Mutations in a nanobody designed against a Morganella CbtA family toxin

The target was a toxin-antitoxin system toxin of the CbtA family from Morganella, possibly a single domain of the protein. Its site comprised the helical residues Tyr26, Glu34, Ser36, Phe58, Lys61 and Tyr62, together with loop residues Gly27 to Thr29, Asn31 to Thr33, Asp37, Ala63, Leu64 and Thr67. All structures and effects described here were computed, and none was confirmed by experiment.

Target sequence: MNNTAVPASPAAVWQTQLTYLLQQHYGLTLNDTEFSDERVIEACLSRGMSLCEALNAFAEKYALVRTDRRNNGITEPSHSITATDILRARKATGLTVHRRTHTTSRYTSV

Starting nanobody: DVQLVESGGGLVQPGGSLRLSCAASESIFGRNAMAWYRQGPGEQRELVAVIFSGGRANYADSVKGRFTISRDNAKNMVYLLMSNLRPEDTAVYYCNRRGREPWGQGTQVTVSS

Computed backbone of the complex, before any changes:
């Protein structure tokens, strides 16, 4: 369905994934953040920031607490978005880009 | 045009309480995070509290446990209930969409014996 269309712009992809990640892990909307402005995202992209880095910077700035990490009752010190969270967001939004993911990586992270 | 109008400031003794109010246009308030900032004499504005569109709030360490931010989405209002006030809380208080222009006039809070 979504995979048959021309790929969305990088900023549009970010906004779709950020919308999912914010709601799923923090209970926030895109409009709660500066990422509702595409110019902010374009600046991040031109600096070579990953989506993960940009979202984690926002989460640190406002001391966000994840809403999905209380299952074991232990206070987990990290409330950061992980590479696994990013992969799940790509899958859930239908924005799976497989052709670029097989880079020469020894122990690279996303 | 739309405005941010802060009110409720005043002179209060240490240990006292004040409730600040902020009226914002729907275009500013909307589904945006809203925040209170303060600026003391010769200081830069600093974030005091933020309330997100869904009602969750975060606070600066210096006010945690003493201040409560809240919002009324039906009236496009943001509030800051300040309790156990200290002389260090003396500042002009501003309501804002997370540091974005334009700023209102602010409301002066003075904590003095």

Residues are numbered sequentially along each chain rather than by an antibody scheme. Each round was made from the best design so far and compared with it.

Round 1. Consequence of S53D: greatly weakened binding in the prediction. The nanobody's Ser53, in CDR2, had hydrogen-bonded to target Asp32 through both its backbone and its side chain. The mutant had no reliable docked structure. Aspartate probably set one negative charge against another where a hydroxyl had donated a hydrogen bond.

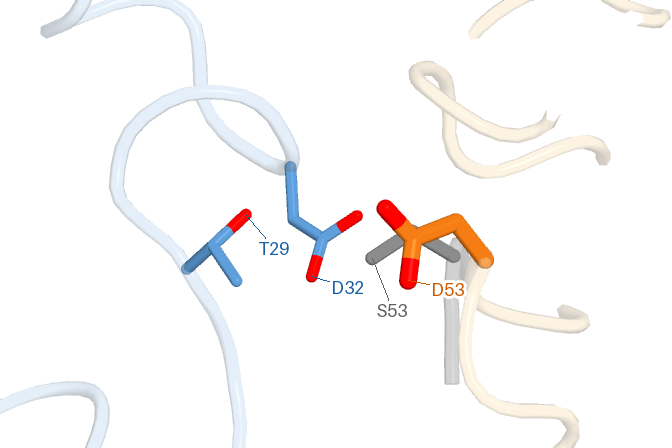
S53D beside target Thr29 and Asp32, with the old side chain gray, the new one orange and the target's residues blue. Dashes in these pictures mark polar contacts in a single prediction; some don't hold up in repeat predictions, and the text doesn't count them.

Round 2. For mutant F52Y, predicted target binding was sharply diminished. Phe52, also in the nanobody's CDR2, had rested against target Leu28, Asp32 and Leu64, whereas the tyrosine variant could not be placed with confidence. The added hydroxyl may have lacked room or a polar partner near the two leucines.

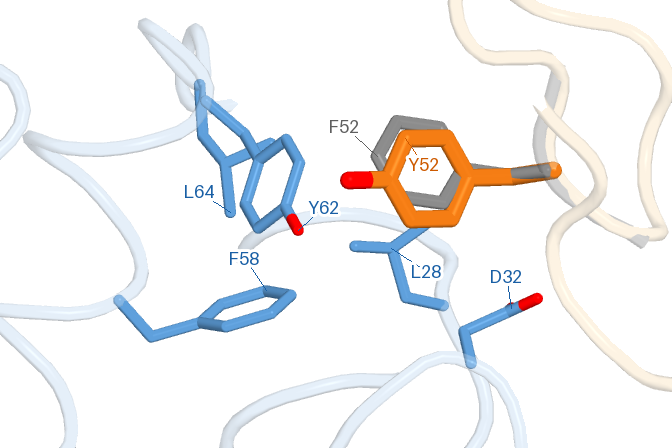
F52Y laid onto the earlier design's pose, with target Leu28, Asp32, Phe58, Tyr62 and Leu64.

Round 3. F52D seemed to diminish predicted affinity severely. The ring that had covered target Leu28 and Leu64 was gone, and no dependable complex emerged. A carboxylate would be costly to bury against leucines and might also be repelled by target Asp32.

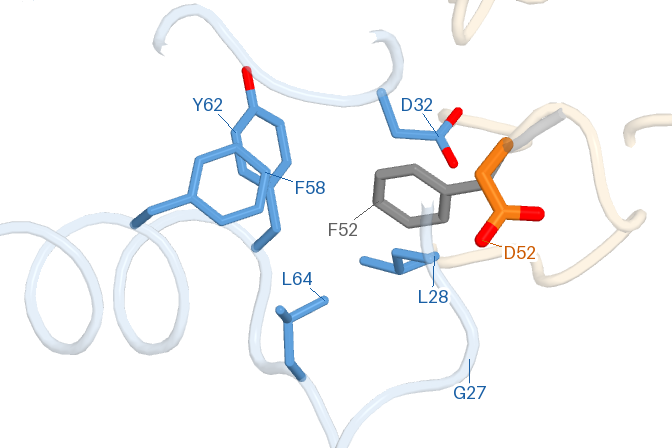
F52D laid onto the earlier design's pose, with target Leu28, Asp32 and Leu64 among the residues drawn.

Round 4. Upon R56W, the complex was predicted to form less readily. Arg56, in the nanobody's CDR2, had hydrogen-bonded to the backbone of target Tyr26. With tryptophan the binding position became uncertain, perhaps because a rigid indole could not reach that backbone as the flexible arginine had.

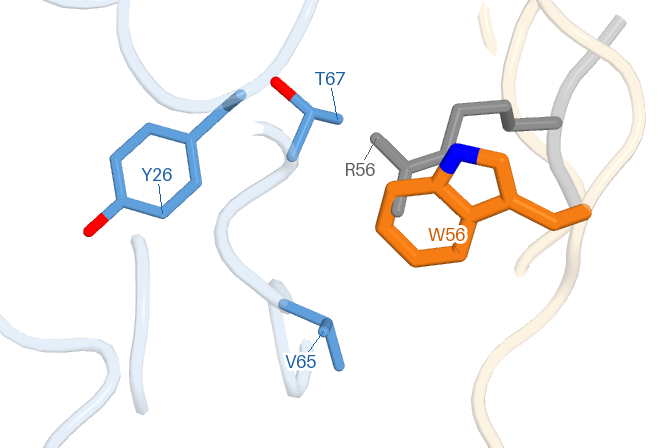
R56W near target Tyr26, Val65 and Thr67.

Round 5. F52N was likely a major setback for predicted binding. Phenylalanine's contacts with target Leu28, Asp32 and Leu64 gave way to an uncertain arrangement of the two chains. Since asparagine is neutral, charge was probably not the whole problem in round 3, and the position appeared to need a large nonpolar surface.

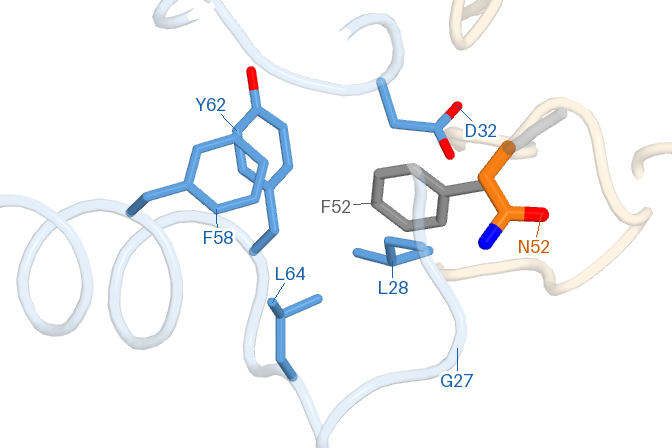
F52N laid onto the earlier design's pose, with target Leu28, Asp32 and Leu64 among the residues drawn.

Round 6. Consequence of R31H: predicted binding was essentially preserved. Arg31, in the nanobody's CDR1, had only grazed target Asn31 and Asp32, and histidine brushed the same pair along with Thr29. Such a peripheral side chain probably contributed little in either form. The mutation was not carried forward.

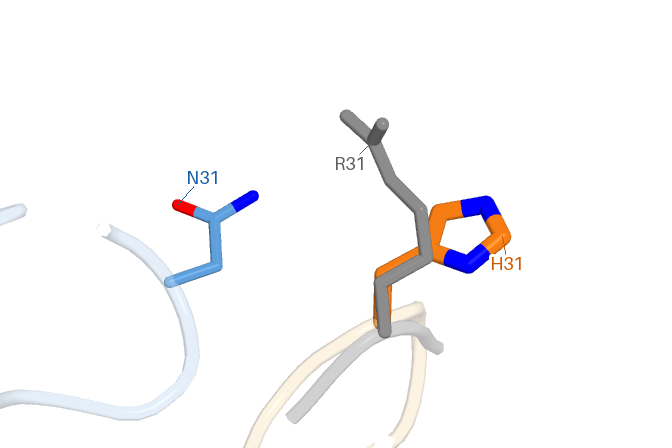
R31H beside target Asn31.

Round 7. Mutant S53G showed diminished target binding in the prediction. Glycine removed the hydroxyl that had engaged target Asp32, and no trustworthy pose remained. Its backbone could in principle still donate a hydrogen bond, which suggested that the serine side chain itself mattered.

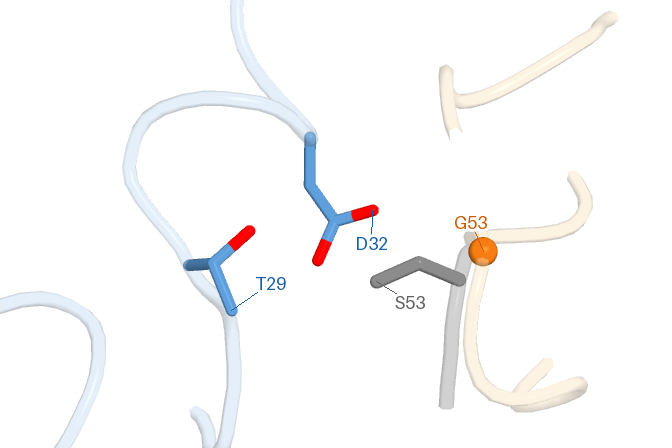
S53G with target Thr29 and Asp32.

Round 8. A33N seemed to reduce predicted affinity greatly. The nanobody's Ala33, in CDR1, had lain against target Asp32, but the asparagine variant did not dock convincingly. Although an amide can hydrogen-bond to aspartate, there was probably too little space for one here.

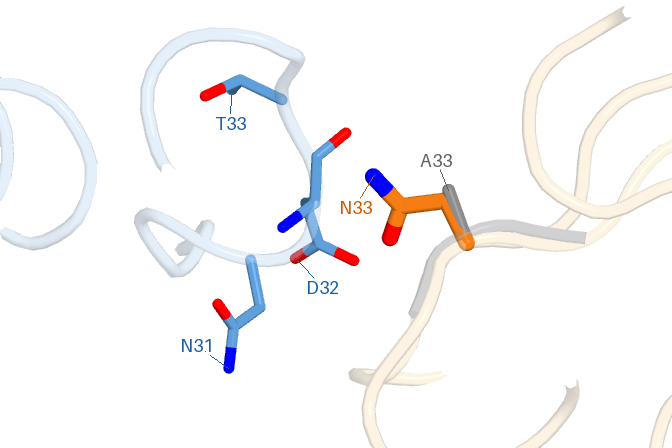
A33N laid onto the earlier design's pose, with target Asn31, Asp32 and Thr33.

Round 9. Upon A33Y, the complex was expected to form far less readily. A bulky ring replaced the methyl group that had touched target Asp32, and again no reliable complex was found. Similar results from an amide and an aromatic ring pointed to crowding as the shared cause.

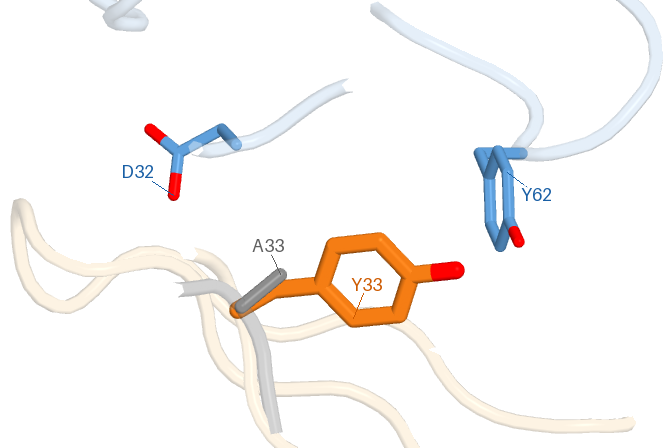
A33Y laid onto the earlier design's pose, with target Asp32 and Tyr62.

Round 10. S53V was likely a setback for computed binding. Valine is small, but its side chain cannot hydrogen-bond to target Asp32 as serine's had, and the mutant's placement was uncertain. All three replacements at this position lacked a side-chain donor, a plausible reason for their losses.

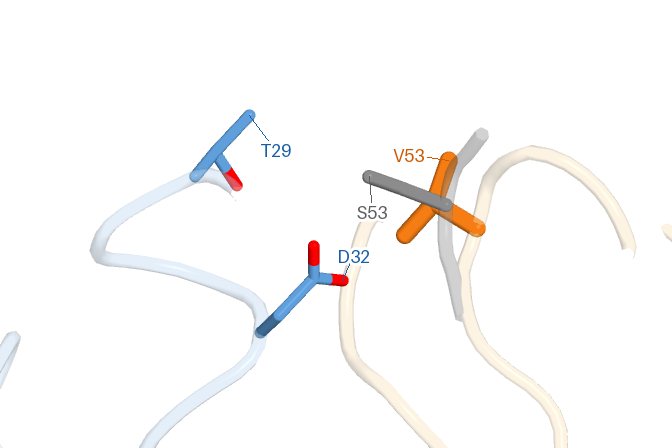
S53V with target Thr29 and Asp32.

Round 11. Consequence of R98F: strengthened binding in the prediction. Arg98, in the nanobody's CDR3, had formed a salt bridge with target Glu34, hydrogen-bonded to the Asp32 backbone and touched Thr33. Phenylalanine lay against all three and also reached target Phe58 and Tyr62. Elsewhere, the nanobody's framework Tyr37 gained a hydrogen bond to target Tyr62, and its Arg100 gained a salt bridge with target Asp37. Covering the aromatic patch, together with these new contacts, apparently outweighed the lost polar bonds. R98F was carried forward as the best design so far.

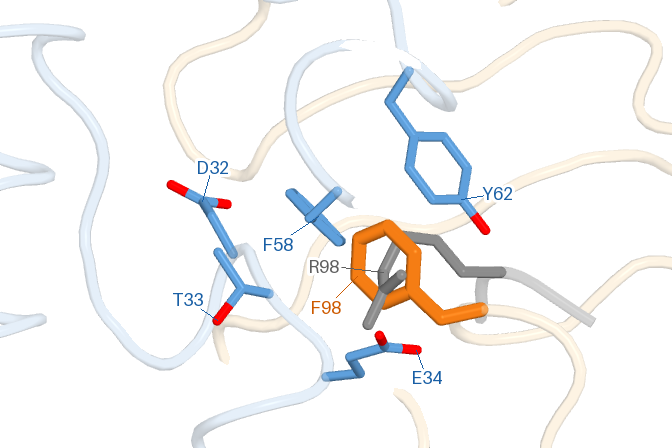
R98F with target Asp32, Thr33, Glu34, Phe58 and Tyr62.

Round 12. In mutant F98I, predicted target binding was preserved. Isoleucine kept the contacts with target Phe58 and Tyr62 but not those with Asp32, Thr33 and Glu34. The backbone of nanobody Ala33 gained a hydrogen bond to target Asp32, and nanobody Asn58 settled against target Ala63, which may have compensated. Nonpolar contact with the two target rings therefore seemed more important than having an aromatic side chain. Phe98 was retained.

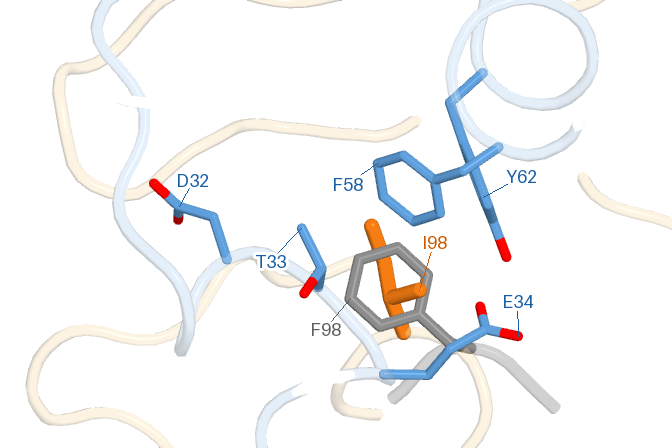
F98I with target Asp32, Thr33, Glu34, Phe58 and Tyr62.

Round 13. A33N, now on the R98F background, again seemed to diminish predicted affinity severely. Alanine's contact with target Asp32 was replaced by no credible binding arrangement. The change in CDR3 had apparently made no extra room at this position.

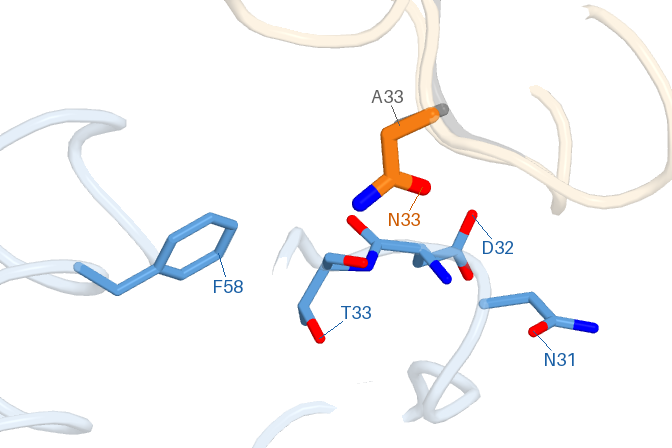
A33N laid onto the earlier design's pose, with target Asn31, Asp32, Thr33 and Phe58.

Round 14. Upon R56M, the complex was predicted to form less readily. Methionine touched target Leu64 in place of arginine's hydrogen bond to the Tyr26 backbone. Nanobody Phe52 and Asn58 gained contact with target Tyr62, and the Ala33 backbone bonded to target Asp32. However, three links were lost, from nanobody Tyr37, Asn58 and Arg100 to target Tyr62, Ala63 and Asp37, respectively. Together with R56W, this suggested that hydrophobic bulk was a poor substitute for arginine's long polar reach.

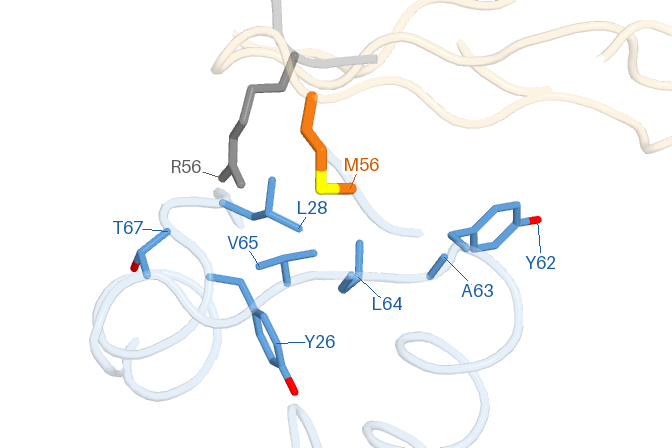
R56M with target Tyr26, Leu28, Tyr62 to Val65 and Thr67.

Round 15. N58A was likely a setback for modelled binding. Asn58, in the nanobody's CDR2, had hydrogen-bonded to the backbone of target Tyr62 and Ala63, whereas alanine made no lasting contact. Nanobody Tyr37 also lost its bond to target Tyr62, and Phe98 drew away from target Asp32, although the Ala33 backbone gained a bond to that aspartate. The amide probably helped to hold this side of the interface in register.

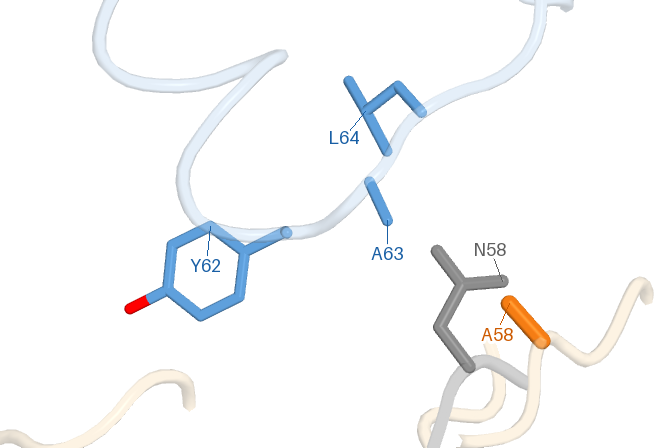
N58A with target Tyr62, Ala63 and Leu64.

Round 16. Consequence of A33G: predicted binding was strengthened. Where alanine had pressed against target Asp32, the glycine backbone hydrogen-bonded both to that residue and to the backbone of target Asn31. Nanobody Arg56 gained a bond to the backbone of target Gly27, and Arg100 came to rest against target Asp37. Removing the methyl group plausibly let the two loops approach more closely, consistent with the losses seen for larger residues. R98F/A33G became the best design so far.

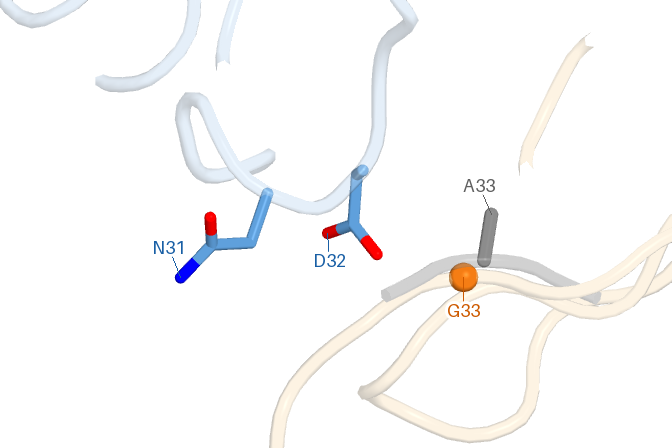
A33G beside target Asn31 and Asp32.

Round 17. For mutant F52P, predicted target binding was greatly diminished. The phenyl ring's contacts with target Leu28, Asp32 and Leu64 were removed, and the chains could not be docked reliably. Proline is nonpolar, but it was probably too short to span the leucines and may have distorted CDR2.

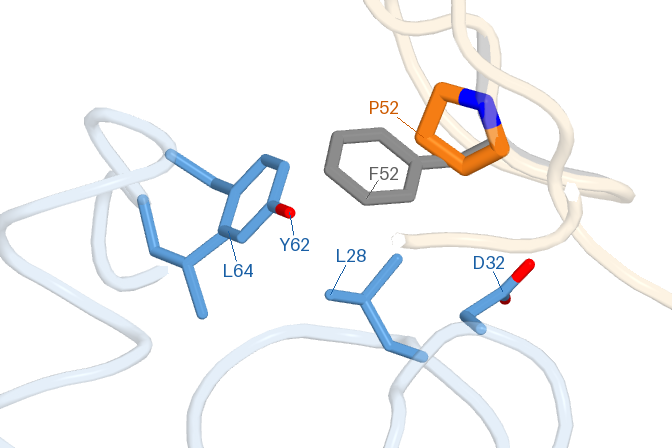
F52P laid onto the earlier design's pose, with target Leu28, Asp32, Tyr62 and Leu64.

Round 18. N32H seemed to enhance predicted affinity. The nanobody's Asn32, in CDR1, had made only glancing contact with target Asn31, Asp32 and Ser36. Histidine sat firmly against target Asn31, its flat ring perhaps offering a better surface for the amide. The mutation was kept.

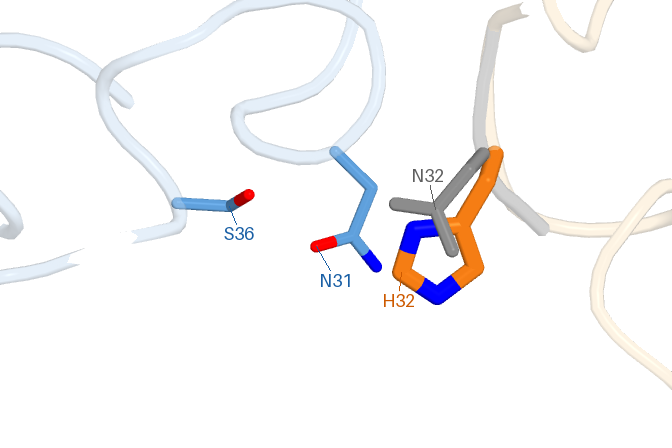
N32H with target Asn31 and Ser36.

The best design overall was N32H/A33G/R98F. It had a confidently modelled interface and was predicted to bind far better than the starting nanobody.

Final sequence: DVQLVESGGGLVQPGGSLRLSCAASESIFGRHGMAWYRQGPGEQRELVAVIFSGGRANYADSVKGRFTISRDNAKNMVYLLMSNLRPEDTAVYYCNRFGREPWGQGTQVTVSS

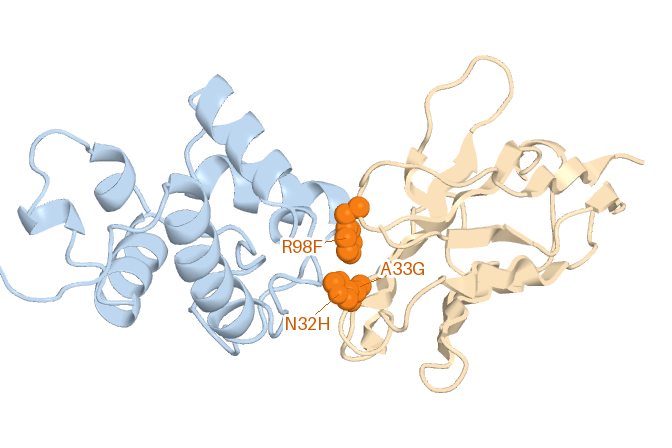
The whole final complex, with the target pale blue, the nanobody pale orange and the side chains that differ from the start as orange spheres.

The predictions favored a close polar fit around target Asn31 and Asp32, with nonpolar cover on the neighboring leucines and aromatic rings. On the nanobody, this meant glycine at 33 for backbone hydrogen bonds, serine at 53 as a donor to the target aspartate, and histidine at 32 against the target asparagine. Position 52 favored phenylalanine over every alternative tried, even tyrosine, for covering target Leu28 and Leu64. Position 98 favored a hydrophobic side chain, phenylalanine or isoleucine, against target Phe58 and Tyr62. Nanobody Arg56 and Asn58 were best kept as hydrogen-bond partners for the target backbone, while position 31 tolerated histidine. Framework Tyr37, Leu47 and Val50 met target Tyr62, and nanobody Arg100 met target Asp37, but these were never varied. The predictions disfavored side chains larger than alanine at 33, acidic residues near target Asp32, polar or short residues at 52, and loss of the polar side chains at 53, 56 and 58.